The target was a MazG nucleotide pyrophosphohydrolase domain-containing protein from Gammaproteobacteria, and the binder was a 76-residue minibinder.

Target sequence: MQKFGLDSLRSDKYSSLESEIVKEKATTLGRAGKRLQQAVDHYYANIDGAGETHRQSLINEVTDAVWALILQREFSGFCHQNLEWITEHYDVPPEAINRMGKQPHK

Starting binder: SIPEDAGFALEEIFFNPEGMKESIRILIVKVLAESLKGSKEKFLKKFRKMLAKNKKLSDKGREVVRFAIEELEKLQ

Here is the predicted structure of the unmutated complex.
């Protein structure tokens, strides 16, 4: 059994500025997650009929969205090395995973 | 939209709650719940449905969803 933080007093009293900064980071995280979900859905909807140029474009958009989400998760306080969770949760295609292994992390 | 972005961000947290320190998670959930208050009933229905039906939620994820529901219920 896990307990939630009983130190709610520390988290209940934030300034409106601090709240707005947290809100901005978190909604940017949400937007990055939506981008990745859309890219993966688009990939699977189109990959079977794609010519090579279109196929590469589908893979690249997924890969770019994964990197963007990794960045926003780190900014929002997730631990580093989120990649395994992301690829499993979003059903990231293997070709995009392989693409990421060949490109330097920026 | 901001509520939809906030809802999606909450789902990132719901499905990976241990990826984030507890104190940070509590803060973010409270702040995001405030972003949903204009669509309160929509998201309450969604979150309650997640508790009932979503097989991917861990026990910790369920605790965080319940916390989000509680925070959202406190808002006008």
């Amino acid at each position: 059994m896990q307990k939630f933080g009983l130190d709610s007093l520390r988290s209940d009293k934030y300034s409106s500025l601090e709240s707005e900064i947290v809100k901005e980071k978190a909604t940017t995280l949400g937007r990055a997650g939506k981008r990745l979900q859309q890219a993966v859905d688009h990939y699977y909807a189109n990959i079977d009929g794609a010519g090579e140029t279109h196929r590469q474009s589908l893979i690249n958009e997924v890969t770019d969205a994964v990197w963007a989400l990794i960045l926003q998760r780190e900014f929002s306080g997730f631990c580093h090395q989120n990649l395994e969770w992301i690829t499993e949760h979003y059903d990231v295609p293997p070709e995009a995973i392989n693409r990421m292994g060949k490109q330097p992390h920026k | 939209s901001i509520p939809e972005d906030a809802g999606f961000a909450l789902e990132e947290i719901f499905f990976n709650p241990e990826g984030m320190k507890e104190s940070i998670r509590i803060l973010i959930v409270k702040v995001l719940a405030e972003s949903l208050k204009g669509s309160k009933e929509k998201f309450l229905k969604k979150f309650r449905k997640m508790l009932a039906k979503n097989k991917k939620l861990s026990d910790k994820g369920r605790e965080v969803v319940r916390f989000a529901i509680e925070e959202l219920e406190k808002l006008q």

The site comprised a helical stretch of the target from Glu18 to Gln37, further helical residues including Arg73, Ser76, Trp85, His89 and Tyr90, and a loop bearing Gly77, Phe78 and Cys79. The starting binder met it with its first two helices and the loop between them. All structures were predicted, and every binding outcome was computed from their interfaces rather than measured. Each mutant was made from, and compared with, the running best, initially the starting binder.

## Mutant 1: positions 26 and 32

Changing isoleucine 26 to leucine and leucine 32 to glutamate decreased predicted affinity sharply. No reliable binding arrangement emerged. In the binder's second helix, Ile26 had lacked a steady partner, whereas Leu32 had rested against target Ala26. Placing a charge at that nonpolar contact was the likelier cause, although the replacements were not separated.

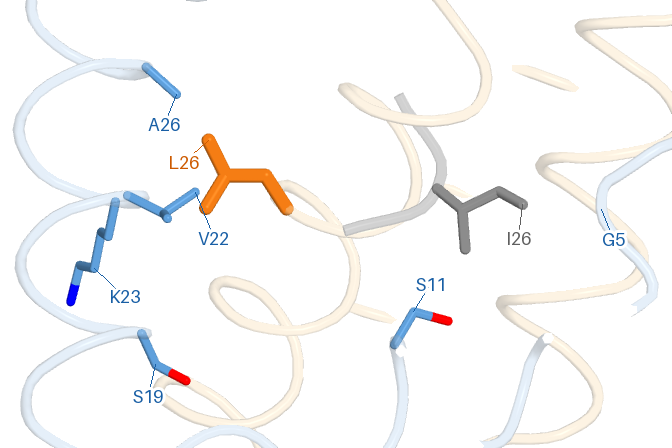
Isoleucine 26 to leucine, overlaid on the earlier pose near target Val22, Lys23 and Ala26, with the old side chain gray, the new orange and target residues blue. Throughout, dashed lines are the polar contacts of just the one model drawn; the text goes by what most predictions agree on, which may be fewer bonds.

## Mutant 2: positions 22 and 25

Predicted affinity was essentially unchanged by glutamate 22 to valine with arginine 25 to leucine. Neither second-helix position had consistently engaged the target. The binder's Val22 now reached target Leu9 while its Leu25 remained unengaged, and the added nonpolar surface brought no evident benefit.

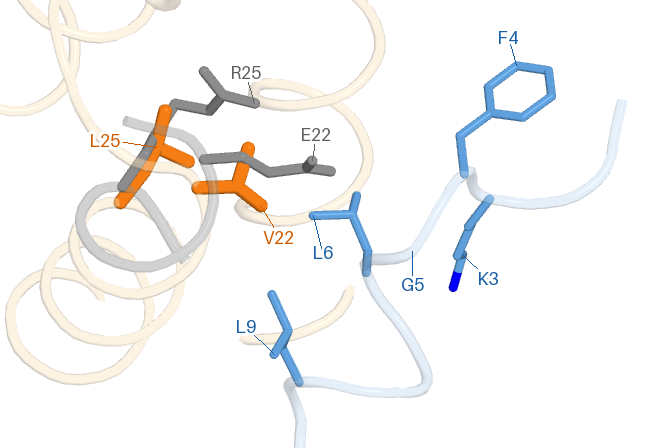
Glutamate 22 to valine and arginine 25 to leucine, with target Phe4, Leu6 and Leu9.

## Mutant 3: position 24

The replacement of isoleucine 24 to glutamine increased predicted affinity. The isoleucine, in the second helix, had only grazed target Ser76, whereas glutamine formed a hydrogen bond to that residue's backbone. Satisfying this polar group plausibly helped, as may new hydrogen bonds from binder Glu11 and Asn16 to target His89 and Asn82, respectively. This mutant became the running best.

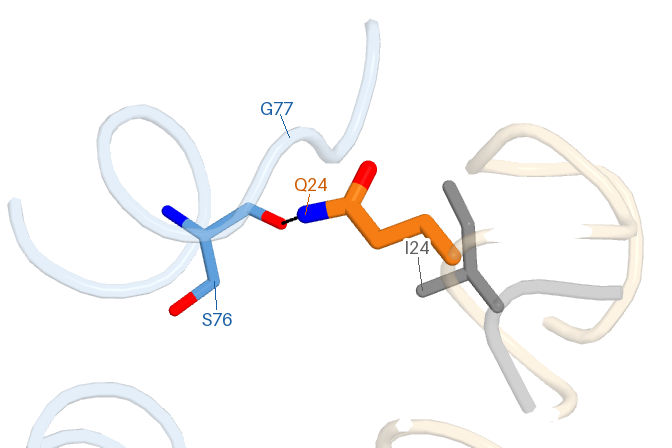
Isoleucine 24 to glutamine beside target Ser76 and Gly77.

## Mutant 4: positions 12 and 19

Glutamate 12 to tryptophan with glycine 19 to leucine was expected to reduce affinity greatly, and the complex could not be modelled with confidence. Glu12, in the binder's first helix, had formed a salt bridge with target Arg73 and a hydrogen bond with target Tyr90. The binder's loop residue Gly19 had bonded backbone to backbone with target Cys79. Either bulky replacement could have disrupted this close fit.

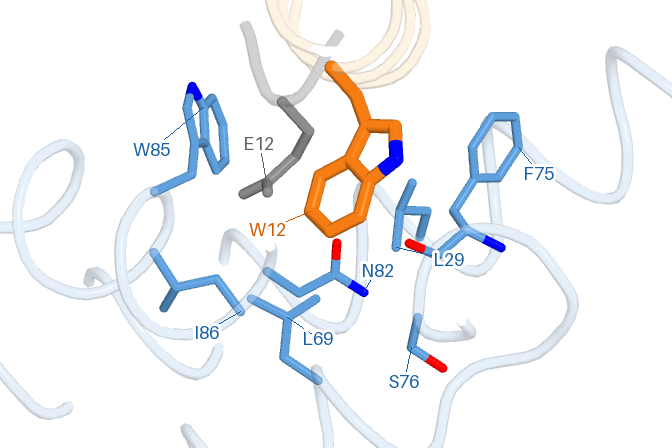
Glutamate 12 to tryptophan among target Leu29, Leu69 and Trp85.

## Mutant 5: position 26

Changing isoleucine 26 to glutamine left predicted affinity about the same. In the running best, the isoleucine had brushed target Leu9 and Arg10, and glutamine found no lasting partner. The position appeared too peripheral for its polarity to matter.

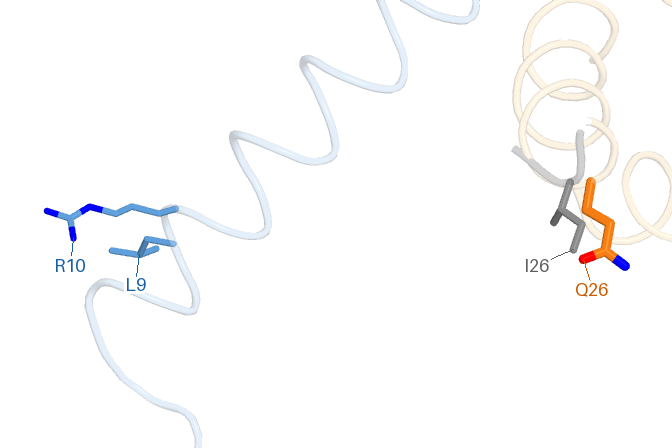
Isoleucine 26 to glutamine with target Leu9 and Arg10.

## Mutant 6: positions 16 and 31

A large decrease in predicted affinity followed asparagine 16 to glycine with valine 31 to threonine. Binder Asn16 had lain against target Phe78 and hydrogen bonded to target Asn82, while glycine made only glancing contacts. In the second helix, threonine kept valine's contacts with target Val22 and Lys23 but not Ser19. A looser loop and a hydroxyl in a nonpolar contact may both have contributed.

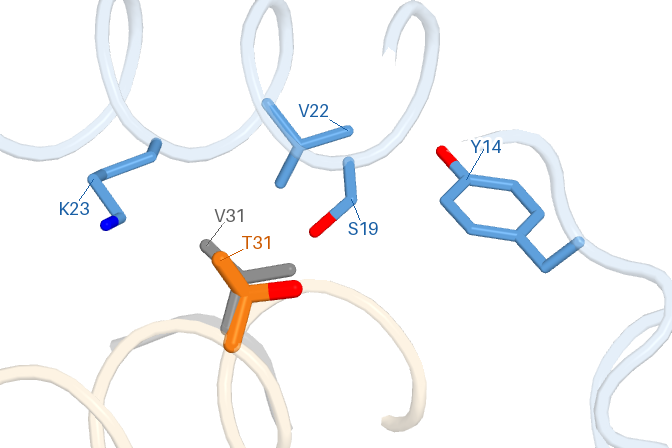
Valine 31 to threonine near target Ser19, Val22 and Lys23.

## Mutant 7: position 8

Predicted affinity held steady with phenylalanine 8 to leucine. The ring, on the first helix, had spanned target Gly30, Gly33, Lys34, Gln37 and Tyr90, of which leucine retained Gly30 and Lys34. The wider aromatic coverage seemed dispensable, or was offset by new contacts such as that of binder Ala9 with target Ala26.

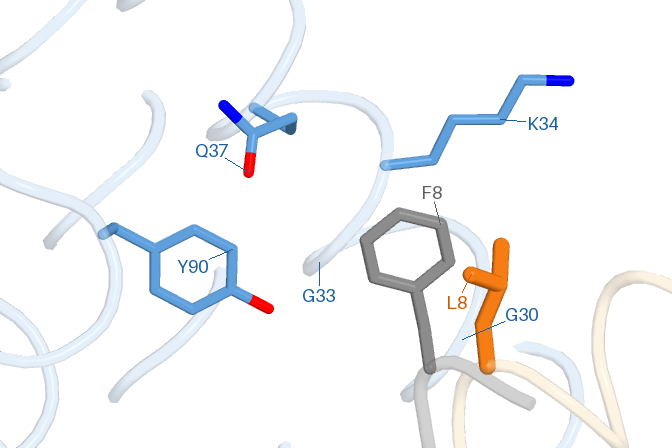
Phenylalanine 8 to leucine with target Gly30, Gly33, Lys34, Gln37 and Tyr90.

## Mutant 8: positions 5 and 30

Together, aspartate 5 to glutamine and lysine 30 to valine decreased predicted affinity markedly. Binder Asp5 had formed salt bridges with target Arg31 and Lys34, whereas neutral glutamine hydrogen bonded to Arg31 and touched target Thr27. Valine also lost the hydrogen bond from binder Lys30 to the backbone of target Leu9. Weaker charge pairing was a plausible cause, though it was not isolated.

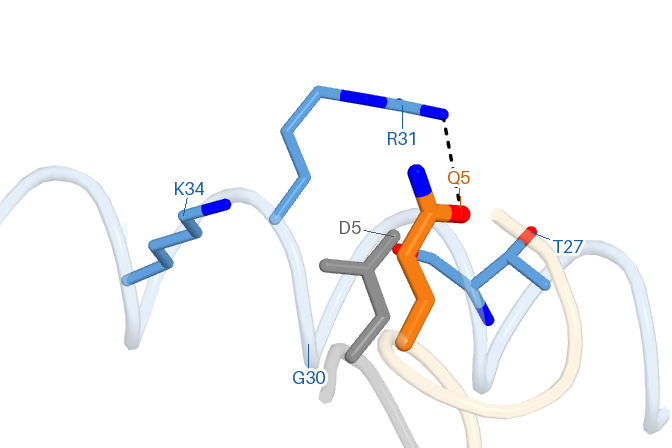
Aspartate 5 to glutamine beside target Thr27, Arg31 and Lys34.

## Mutant 9: positions 26 and 74

Isoleucine 26 to alanine with lysine 74 to arginine had no appreciable effect on predicted affinity. Alanine gave up only marginal contacts with target Leu9 and Arg10, and position 74, in the binder's fourth helix, had no steady partner in either form. Both apparently lay outside the working interface.

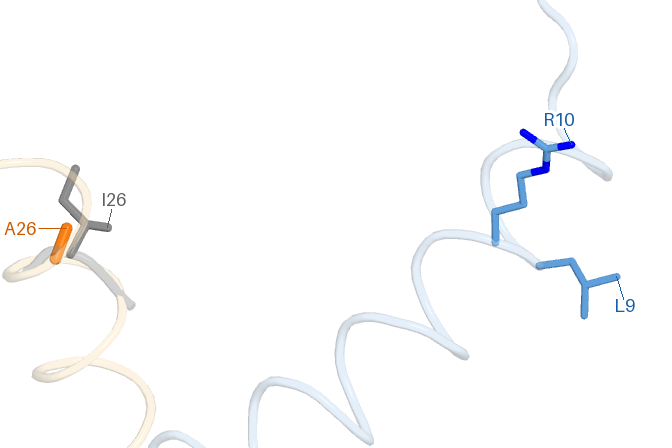
Isoleucine 26 to alanine with target Leu9 and Arg10.

## Mutant 10: positions 4 and 35

Predicted affinity decreased steeply on changing glutamate 4 to tryptophan and serine 35 to asparagine. Binder Glu4 had formed a salt bridge with target Lys34, which tryptophan merely skimmed. Asparagine, like serine, scarcely reached target Lys23. The lost charge pair was therefore the more apparent explanation, echoing mutant 8.

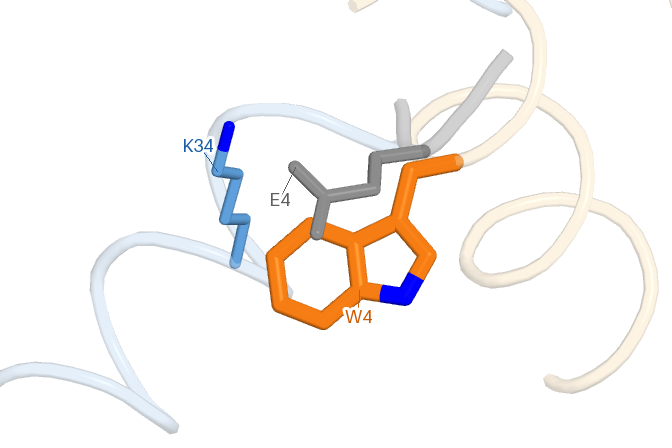
Glutamate 4 to tryptophan beside target Lys34.

## Mutant 11: position 12

Changing glutamate 12 to glutamine was expected to enhance affinity. The salt bridge with target Arg73 became a hydrogen bond, and the bond to target Tyr90 gave way to one with the backbone of target Leu29. Packing against target Leu29 and Trp85 persisted. An amide can donate hydrogen bonds and is less costly to bury than a carboxylate, which may have suited this partly nonpolar pocket. The mutant, carrying Gln12 and Gln24, became the running best.

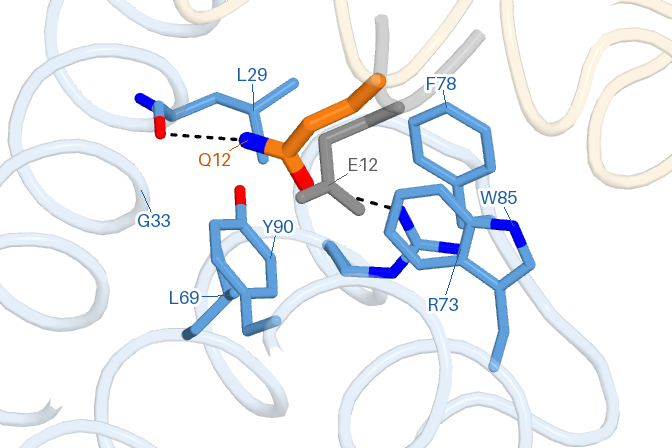
Glutamate 12 to glutamine among target Leu29, Arg73, Trp85 and Tyr90.

## Mutant 12: positions 19 and 27

Glycine 19 to serine with leucine 27 to lysine strongly decreased predicted affinity. Where glycine had only lightly touched the target loop, serine met target Phe78 and hydrogen bonded to the backbone of Cys79 and His80. Lysine kept leucine's contact with target Val22 and added a salt bridge to target Glu18. These gains did not explain the result. However, binder Gln12 lost its bond to target Leu29 and binder Asn16 its packing with target Phe78, suggesting an unfavorable shift around the loop.

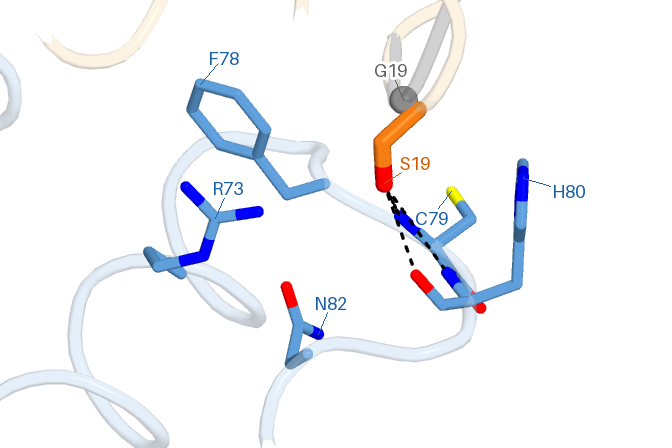
Glycine 19 to serine near target Phe78, Cys79 and His80.

## Mutant 13: positions 16 and 28

Little changed in predicted affinity after asparagine 16 to aspartate and isoleucine 28 to methionine. Aspartate preserved the packing with target Phe78 and Trp85 and turned a hydrogen bond with target Arg73 into a salt bridge. Methionine settled against target Val22 and Ala26, which isoleucine had hardly reached. Any benefit may have been cancelled as binder Gln12 lost its bond to the backbone of target Leu29.

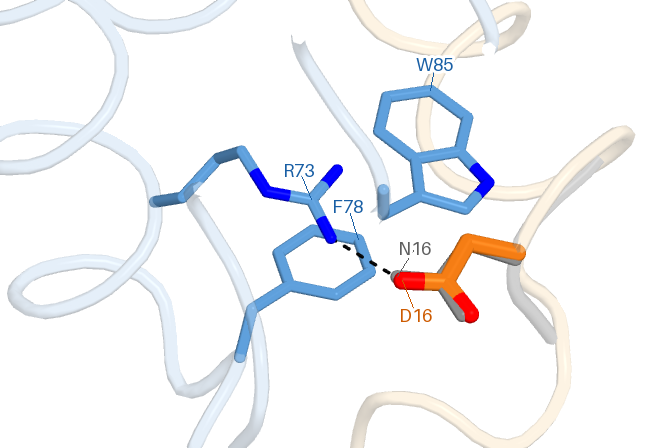
Asparagine 16 to aspartate with target Arg73, Phe78 and Trp85.

## Mutant 14: positions 27 and 35

Leucine 27 to lysine with serine 35 to isoleucine increased predicted affinity. Lysine again paired with target Glu18 while retaining the contact with target Val22, and isoleucine lay against target Lys23, which serine had only grazed. Mutant 12 had carried the same lysine on the same background, so its serine 19 was probably harmful, the isoleucine here helpful, or both. The two replacements were carried into the running best.

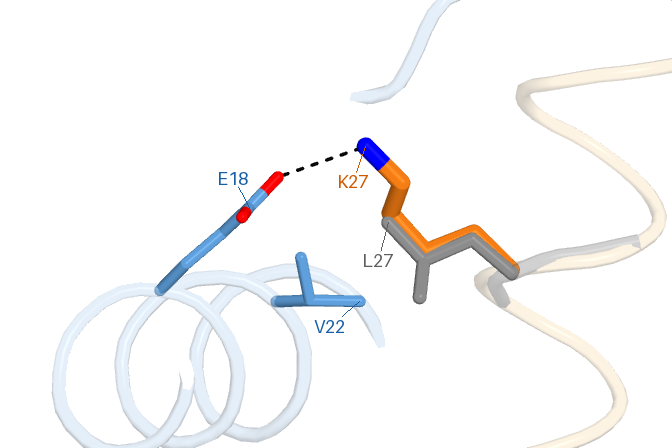
Leucine 27 to lysine beside target Glu18 and Val22.

## Mutant 15: position 9

Changing alanine 9 to isoleucine was expected to reduce affinity severely, and no dependable pose was obtained. The alanine, on the first helix, had made slight contact with target Ala26, Leu29 and Gly30. The space there was probably too tight for a larger, branched side chain.

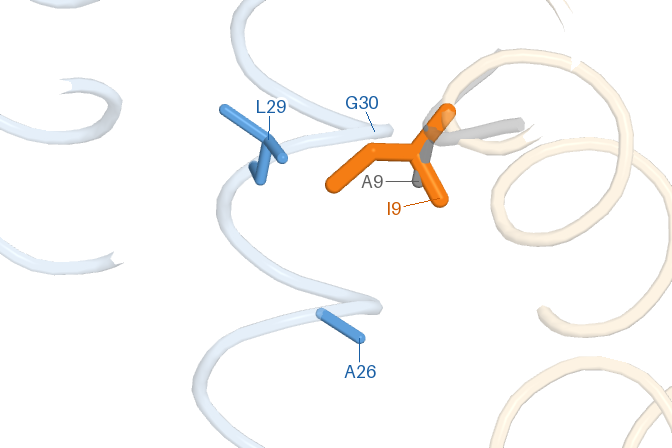
Alanine 9 to isoleucine, overlaid on the earlier pose with target Ala26, Leu29 and Gly30.

## Mutant 16: positions 8 and 20

Predicted affinity decreased with phenylalanine 8 to glutamate and methionine 20 to valine. Glutamate kept the contacts with target Gly30 and Lys34, reached Gly33 and hydrogen bonded to target Tyr90. Valine, like methionine, lay against target Gly77 and Phe78. These contacts offered no clear explanation, although partial burial of a charge, or binder Glu11 losing its hold on target His89, may have mattered.

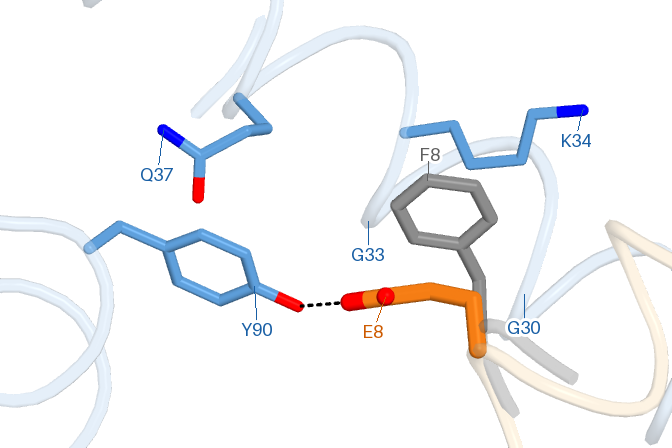
Phenylalanine 8 to glutamate among target Gly30, Gly33, Lys34 and Tyr90.

## The overall best design and the target's preferences

Mutant 14 was the overall best, with a confidently modelled interface and a large increase in predicted affinity over the start. It combined glutamate 12 to glutamine, isoleucine 24 to glutamine, leucine 27 to lysine and serine 35 to isoleucine.

Final binder: SIPEDAGFALEQIFFNPEGMKESQRIKIVKVLAEILKGSKEKFLKKFRKMLAKNKKLSDKGREVVRFAIEELEKLQ

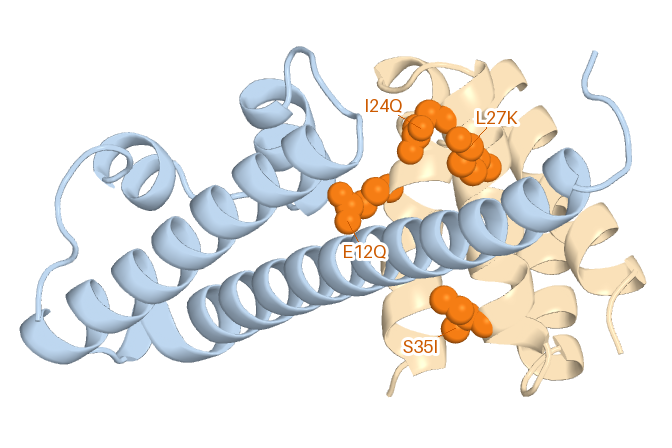
The final complex, with the target pale blue, the binder pale orange and side chains that differ from the start as orange spheres.

On the binder's first helix, the predictions favored acidic residues at positions 4 and 5 for the basic patch of target Arg31 and Lys34, phenylalanine or leucine at 8, a small residue at 9, and glutamine at 12 between target Leu29, Arg73 and Trp85. In the binder's loop, they favored asparagine or aspartate at 16 and keeping Gly19 and Met20 near target Phe78.

On the second helix, they favored glutamine at 24, although its bond to target Ser76 was not among the final steady contacts. Lysine at 27, facing target Glu18, was favored together with isoleucine at 35, which extended the nonpolar face that binder Val31 and Leu32 presented to target Val22, Lys23 and Ala26. Binder positions 22, 25, 26 and 74 appeared tolerant.

The predictions argued most directly against bulk at binder position 9. With less certainty, because the replacements came in pairs, they also disfavored removing the acids at 4 and 5, enlarging 12 or 19, removing the side chain at 16, and placing polar or charged groups at 8, 31 or 32.